# A minibinder against a TIGR02444 family protein

Target, a TIGR02444 family protein from Gammaproteobacteria: MNANANNFWLYSVAFYREPGIAEACLKLQNQHGFDVNLVLFCLWCGLNRELVPVPLLQQALDFSHYWNALGVQPLRDARTMLKSDKRLRSLSSAADINALRESIKGLELKAEQIQQQELQQLAAAHLNHNAQGNSLVDTMQQNLENLCELSGCEWYSAEPQLQLILETASKARAN

Starting binder, 76 residues: GLEELIEMGKAALKALSEAEDDDEEAKEEAASKLSQAISEAYKDSEDSYAELTDELGKVITPESAYYFYHYFRHPD

The site is mostly helical. Binder helix 4 lies against a hydrophobic patch that includes target Trp9, Val13, Tyr16 and Leu109, with charged Lys105 and Glu112 nearby. Binder helix 3 follows the target from the Pro19–Gly20 loop to Lys27, while helix 2 reaches target Leu26, Glu102 and Lys105.

All structures and outcomes here are computed rather than measured, with each swap's effect inferred from how a structure prediction rates the interface. Each candidate is made from, and compared with, the best design so far, called the reference.

## Binder helices 2 and 3

What follows from combining p.Glu46Asn and p.Lys58Tyr in helix 3? Glu46 forms a salt bridge with target Lys27 but sits near the like charge of Glu23, and binder Lys58 only grazes target Arg17.

Prediction: Modelled binding is far weaker, and the starting design remains the reference. The candidate cannot be placed reliably on the target. Losing the salt bridge may contribute, but the effects of the two swaps cannot be separated.

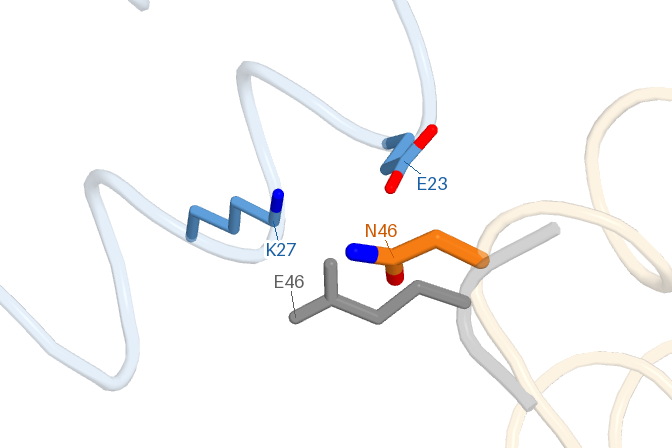
The p.Glu46Asn swap laid onto the reference pose, with the old side chain gray, the new one orange, and target Glu23 and Lys27 blue. Only one of the repeated predictions is pictured each time, with dashes for its possible hydrogen bonds; the description keeps to bonds found in a majority of the models.

How does p.Tyr42Lys fare, replacing a helix 2 ring that rests on target Leu26?

Prediction: The swap is predicted to be tolerated, and the reference stays. Lys42 finds no steady partner and the pose shifts. Binder Ser35 loses its hydrogen bonds to target Glu102 and Lys105, while gains include a salt bridge from binder Asp54 to target Arg17. These changes may roughly cancel.

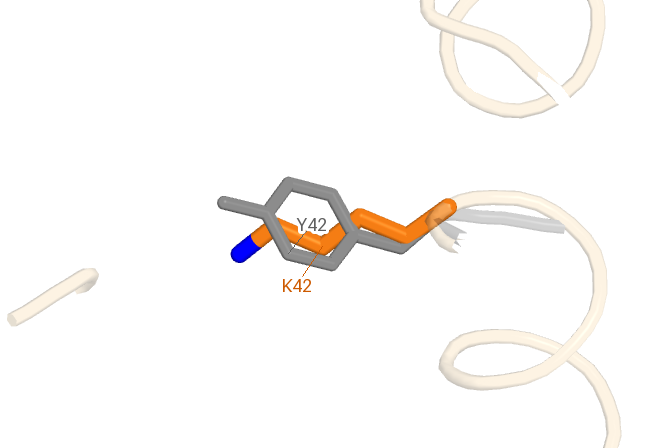
The p.Tyr42Lys swap, with the old binder laid onto the new pose and no target residue near enough to draw.

## Binder helix 4 and its flanking loops

His70, in helix 4, lies against target Lys105 and Leu109 and hydrogen-bonds to the Lys105 backbone. What does p.His70Asp do?

Prediction: It is predicted to impair binding and is dropped. No dependable pose emerges, but a short, charged side chain plausibly suits the nonpolar surface of Leu109 poorly.

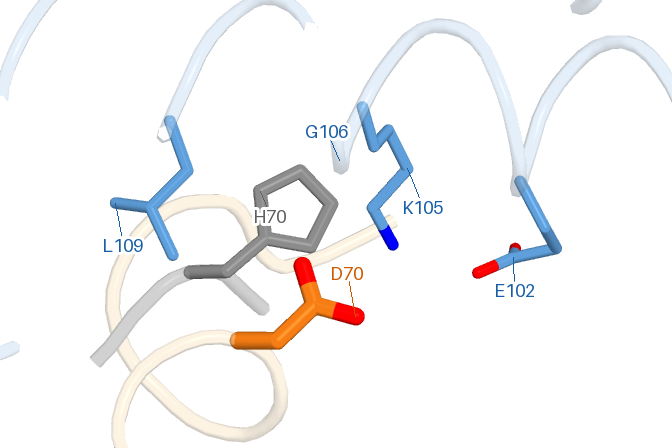
The p.His70Asp swap beside target Glu102, Lys105, Gly106 and Leu109.

What about p.His70Leu, replacing the same histidine against target Lys105 and Leu109?

Prediction: The modelled interface improves greatly, making this candidate the reference. Leu70 gives up the hydrogen bond and nestles against target Lys105, Gly106 and Leu109. Nearby, binder Arg73 and His74 gain packing, while Tyr69 loses its hydrogen bond to target Asn37. Glycine leaves room on a helix surface, and the aspartate and leucine results together suggest that this spot prefers a nonpolar occupant.

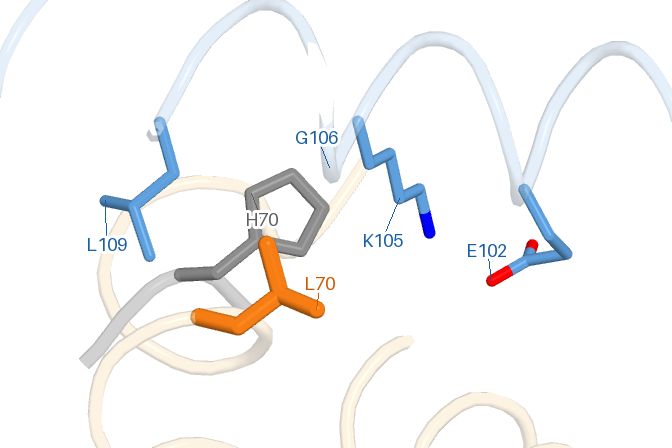
The p.His70Leu swap beside target Glu102, Lys105, Gly106 and Leu109.

Ile60, in the loop before helix 4, leans on target Arg17. What is the effect of p.Ile60Val?

Prediction: Computed binding is stronger, and Val60 is carried forward. It keeps the packing and adds a hydrogen bond from its own backbone to Arg17. The smaller side chain may let the loop settle closer.

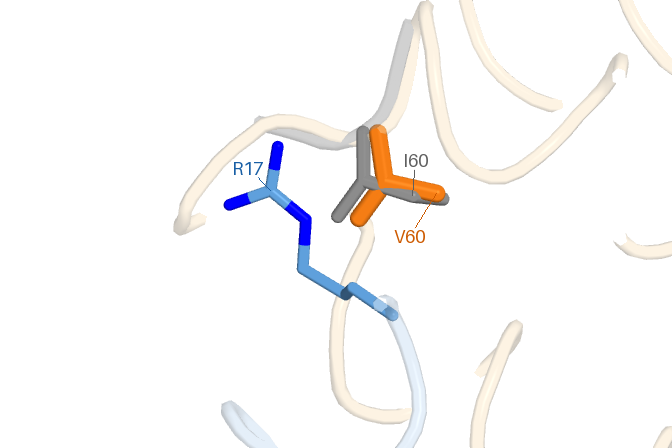
The p.Ile60Val swap next to target Arg17.

Tyr69, in helix 4, now touches target Trp9, Ser12, Val13, Tyr16 and Leu109. How does p.Tyr69Val compare?

Prediction: This swap is predicted to be severely damaging, so Tyr69 stays. Valine reaches only Trp9 and Val13, and binder Arg73 and His74 also lose touch with target Leu109. It seems too short to fill the space the ring occupies.

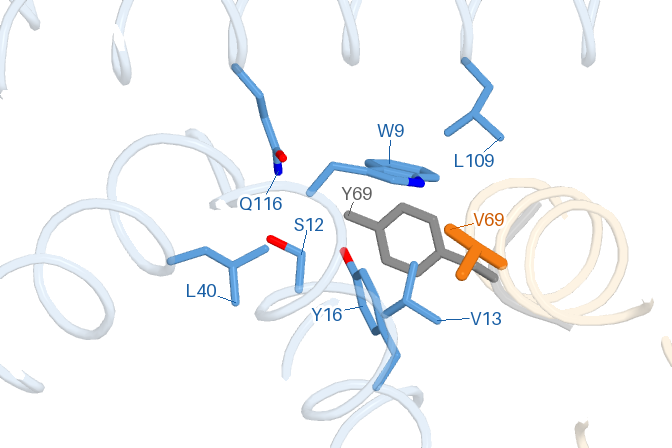
The p.Tyr69Val swap among target Trp9, Ser12, Val13, Tyr16 and Leu109.

What happens with p.His74Tyr, in the loop after helix 4, where histidine lies against target Lys105, Glu108 and Leu109?

Prediction: Modelled binding is about the same, and the reference keeps His74. Tyrosine retains the packing and hydrogen-bonds to target Glu112 and, through its backbone, to Lys105, while binder Arg73 loses contact with target Leu109. The added bonds may do little more than replace bonds to water.

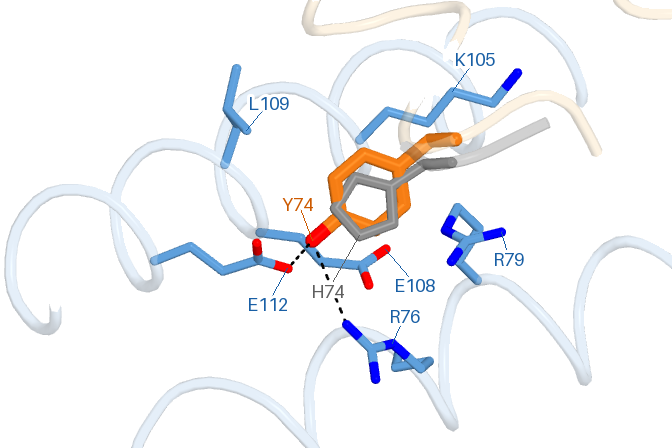
The p.His74Tyr swap near target Lys105, Glu108, Leu109 and Glu112.

What comes of pairing p.Tyr66Glu with p.His74Leu? Tyr66, in helix 4, touches target Leu109, and His74 still meets target Lys105, Glu108 and Leu109.

Prediction: The pair is predicted to improve binding, and both swaps enter the reference. Glu66 packs against target Trp9 and hydrogen-bonds to it, a natural match of carboxylate and indole NH. Leu74 rests on target Lys105 and Glu108, its backbone bonding to Lys105. Either swap, or both, could account for the gain.

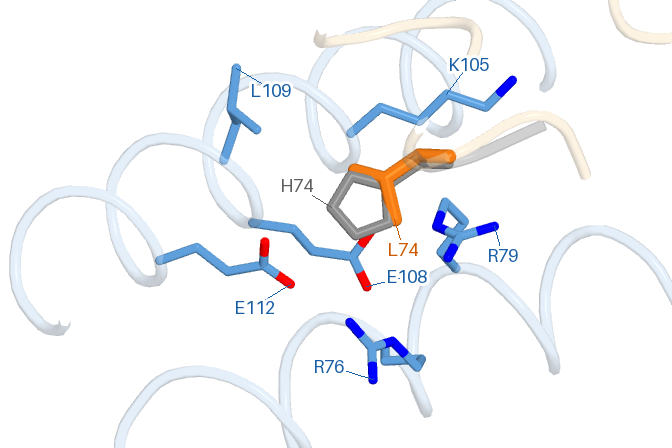
The p.His74Leu swap near target Lys105, Glu108, Leu109 and Glu112.

How does p.Tyr69Leu fare, putting leucine where the ring spans target Trp9, Ser12, Val13, Tyr16 and Leu109?

Prediction: The modelled interface deteriorates sharply, and tyrosine is retained. Leucine keeps these partners except Ser12, and the backbone of binder Gly57 loses its hydrogen bond to target Arg17. Taken with valine, this suggests that hydrophobicity alone is insufficient and that the pocket favors a long, flat ring.

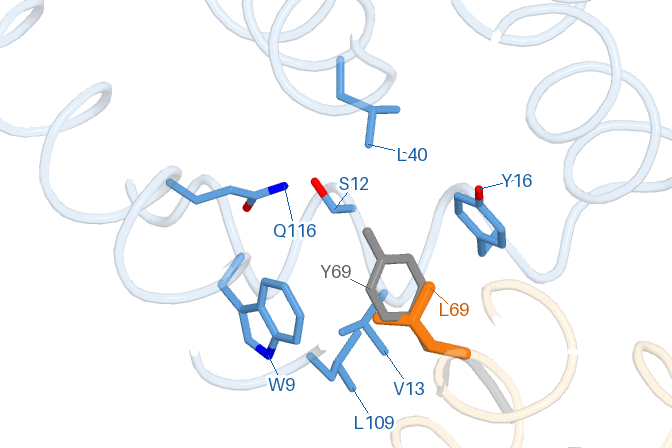
The p.Tyr69Leu swap among target Trp9, Ser12, Val13, Tyr16 and Leu109.

Phe72, in helix 4, makes only glancing contact with target Tyr16 and Ala22. What does p.Phe72Ala do?

Prediction: The swap is predicted to be advantageous and joins the reference. Ala72 sits against Tyr16, and binder Thr53 comes into contact with target Ala22. Removing a bulky, poorly engaged ring probably lets the surfaces fit more closely.

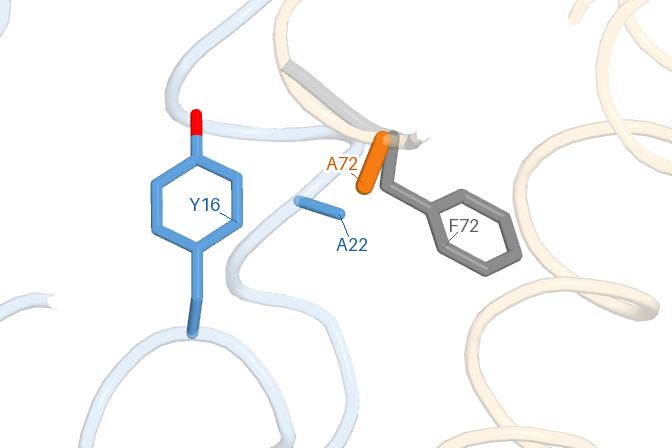
The p.Phe72Ala swap beside target Tyr16 and Ala22.

## The target surface from Arg17 to Lys27

Binder Asp54, in helix 3, touches target Pro19 and hydrogen-bonds to the Gly20 backbone. What is expected of p.Asp54Ser?

Prediction: Computed binding is essentially unchanged, and Asp54 stays. Serine makes the same contacts, suggesting that a small hydrogen-bonding group serves here with or without a charge.

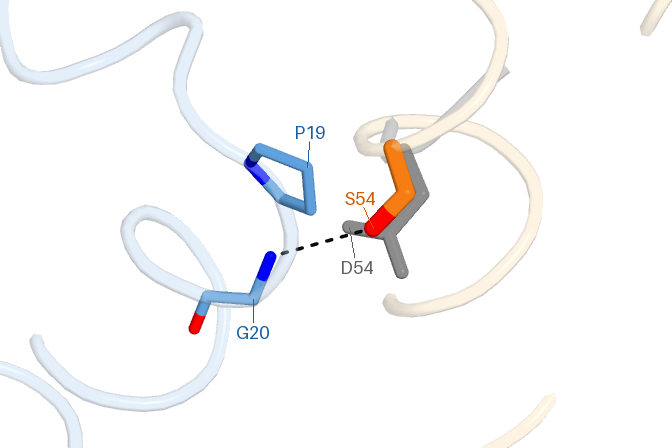
The p.Asp54Ser swap at target Pro19 and Gly20.

How does p.Gly57Glu turn out, adding a side chain where the helix 3 backbone hydrogen-bonds to target Arg17?

Prediction: Modelled binding is weaker, so glycine remains. Glu57 touches target Arg17 and Pro19 and bonds to the Gly20 backbone, but the bond to Arg17 disappears. Binder Glu46 also loses its salt bridge to target Lys27, and binder Tyr49 leaves target Ala22. Making room for glutamate may disturb the seating of the helix.

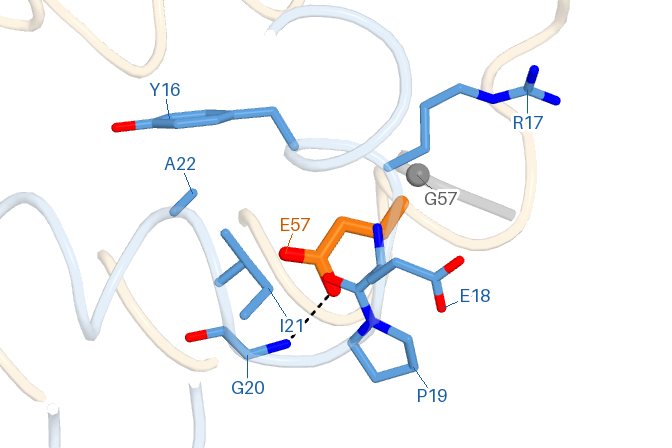
The p.Gly57Glu swap along target residues Tyr16 to Ala22.

Binder Tyr42 still rests on target Leu26. What follows from p.Tyr42Ile?

Prediction: The modelled interface holds level, leaving the reference as it is. Ile42 scarcely reaches Leu26. Elsewhere, binder Asp76 gains a salt bridge to target Arg79, while binder Asp47 nears the like charge of target Glu23. Since lysine is also tolerated, the ring's contact appears to contribute little.

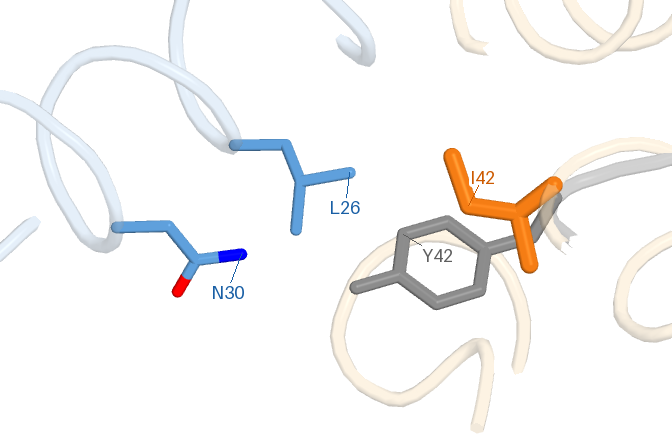
The p.Tyr42Ile swap near target Leu26 and Asn30.

## Polar contacts around the site

Binder Leu74 lies on target Lys105 and Glu108, with a backbone hydrogen bond to Lys105. What does p.Leu74Tyr do?

Prediction: The swap is predicted to be neutral, and Leu74 is kept. Tyrosine preserves those contacts, adds packing against target Leu109 and Glu112, and hydrogen-bonds to target Arg76 and Glu112. As before, the cost of stripping water from polar groups may offset the new bonds.

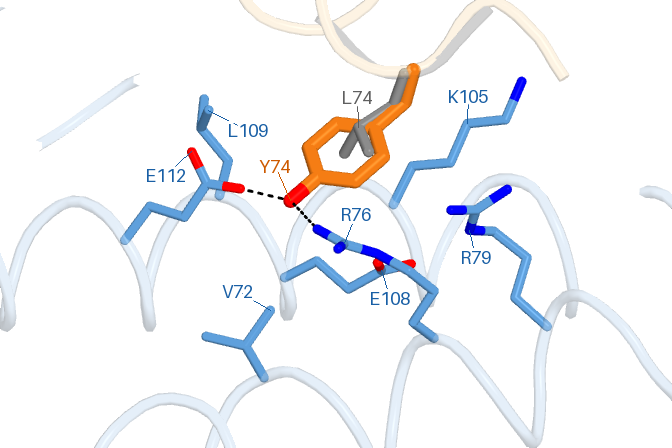
The p.Leu74Tyr swap amid target Arg76, Lys105, Glu108, Leu109 and Glu112.

What is the effect of p.Arg73Lys in helix 4? The arginine touches target Tyr16 and Val36, hydrogen-bonds to Gln29 and forms a salt bridge with Glu112, close to the like charge of target Arg76.

Prediction: Computed binding hardly changes, and Arg73 remains. Lysine keeps the salt bridge and the Tyr16 contact, gains target Leu109 and avoids Arg76, but loses Gln29 and Val36. The shared positive charge may matter more than the exact shape.

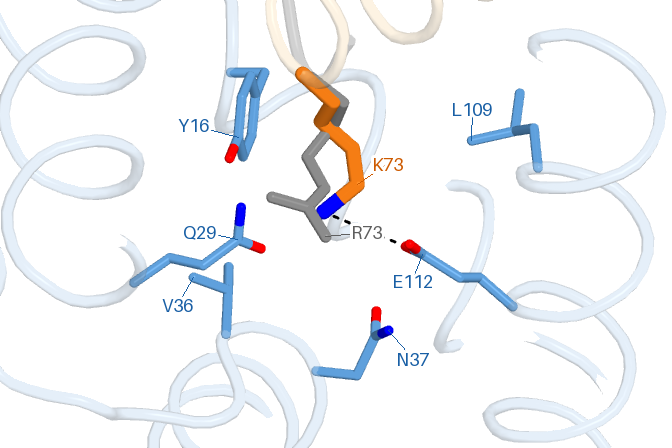
The p.Arg73Lys swap among target Tyr16, Gln29, Val36, Leu109 and Glu112.

How do p.Ser35Pro and p.Asp54Pro fare together? Ser35, in helix 2, hydrogen-bonds to target Glu102 and Lys105, while Asp54, in helix 3, engages target Pro19 and Gly20.

Prediction: The pair is predicted to impair binding severely and is discarded. No trustworthy pose is obtained. Proline lacks both a backbone NH and a polar side chain, so it could distort either helix and remove these hydrogen bonds, but neither swap can be singled out.

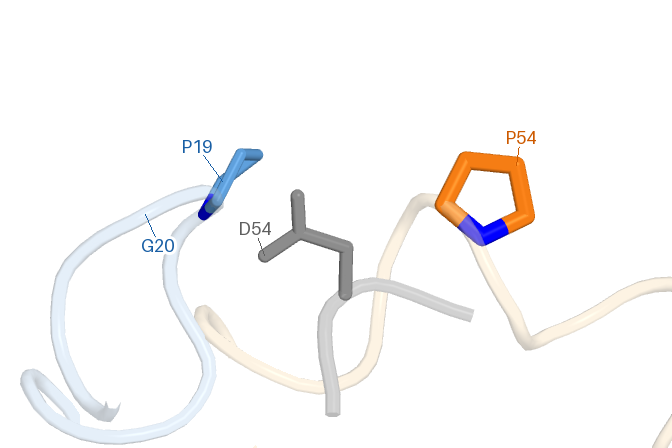
The p.Asp54Pro swap laid onto the reference pose beside target Pro19 and Gly20.

## The whole interface

The best design carries p.Ile60Val, p.Tyr66Glu, p.His70Leu, p.Phe72Ala and p.His74Leu. Its interface is modelled with confidence, and its predicted binding is far stronger than that of the starting binder.

Its sequence: GLEELIEMGKAALKALSEAEDDDEEAKEEAASKLSQAISEAYKDSEDSYAELTDELGKVVTPESAEYFYLYARLPD

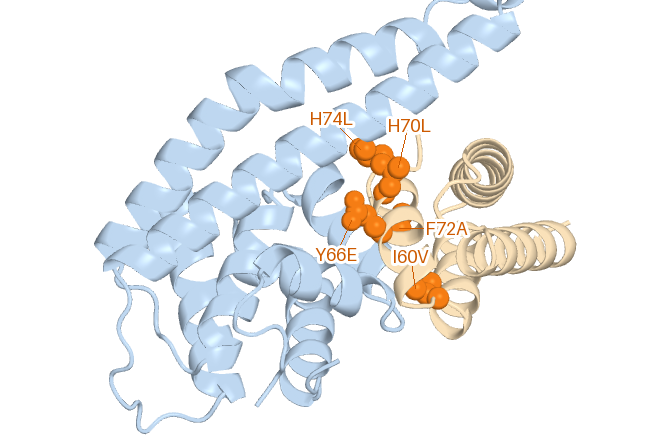
The final complex, with the target pale blue, the binder pale orange and side chains that differ from the start as orange spheres.

The predictions favor a binder centered on a closely fitting helix 4. They call for tyrosine at 69 against target Trp9, Ser12, Val13, Tyr16 and Leu109, a nonpolar leucine at 70 over target Gly106, and a small residue at 72 beside target Tyr16. Valine is preferred to isoleucine at 60, next to target Arg17. Binder Glu66 and Leu74 are supported as a pair.

There is more latitude elsewhere in the binder. Position 73 accepts arginine or lysine opposite target Glu112, and 54 accepts aspartate or serine at the target's Gly20 backbone. Positions 42 and 74 tolerate quite different side chains, so added contacts alone do not ensure stronger predicted binding.

The predictions argue against smaller aliphatic residues at 69, aspartate at 70 and glutamate in place of Gly57. They also disfavor Asn46 combined with Tyr58, and paired prolines at helical positions 35 and 54.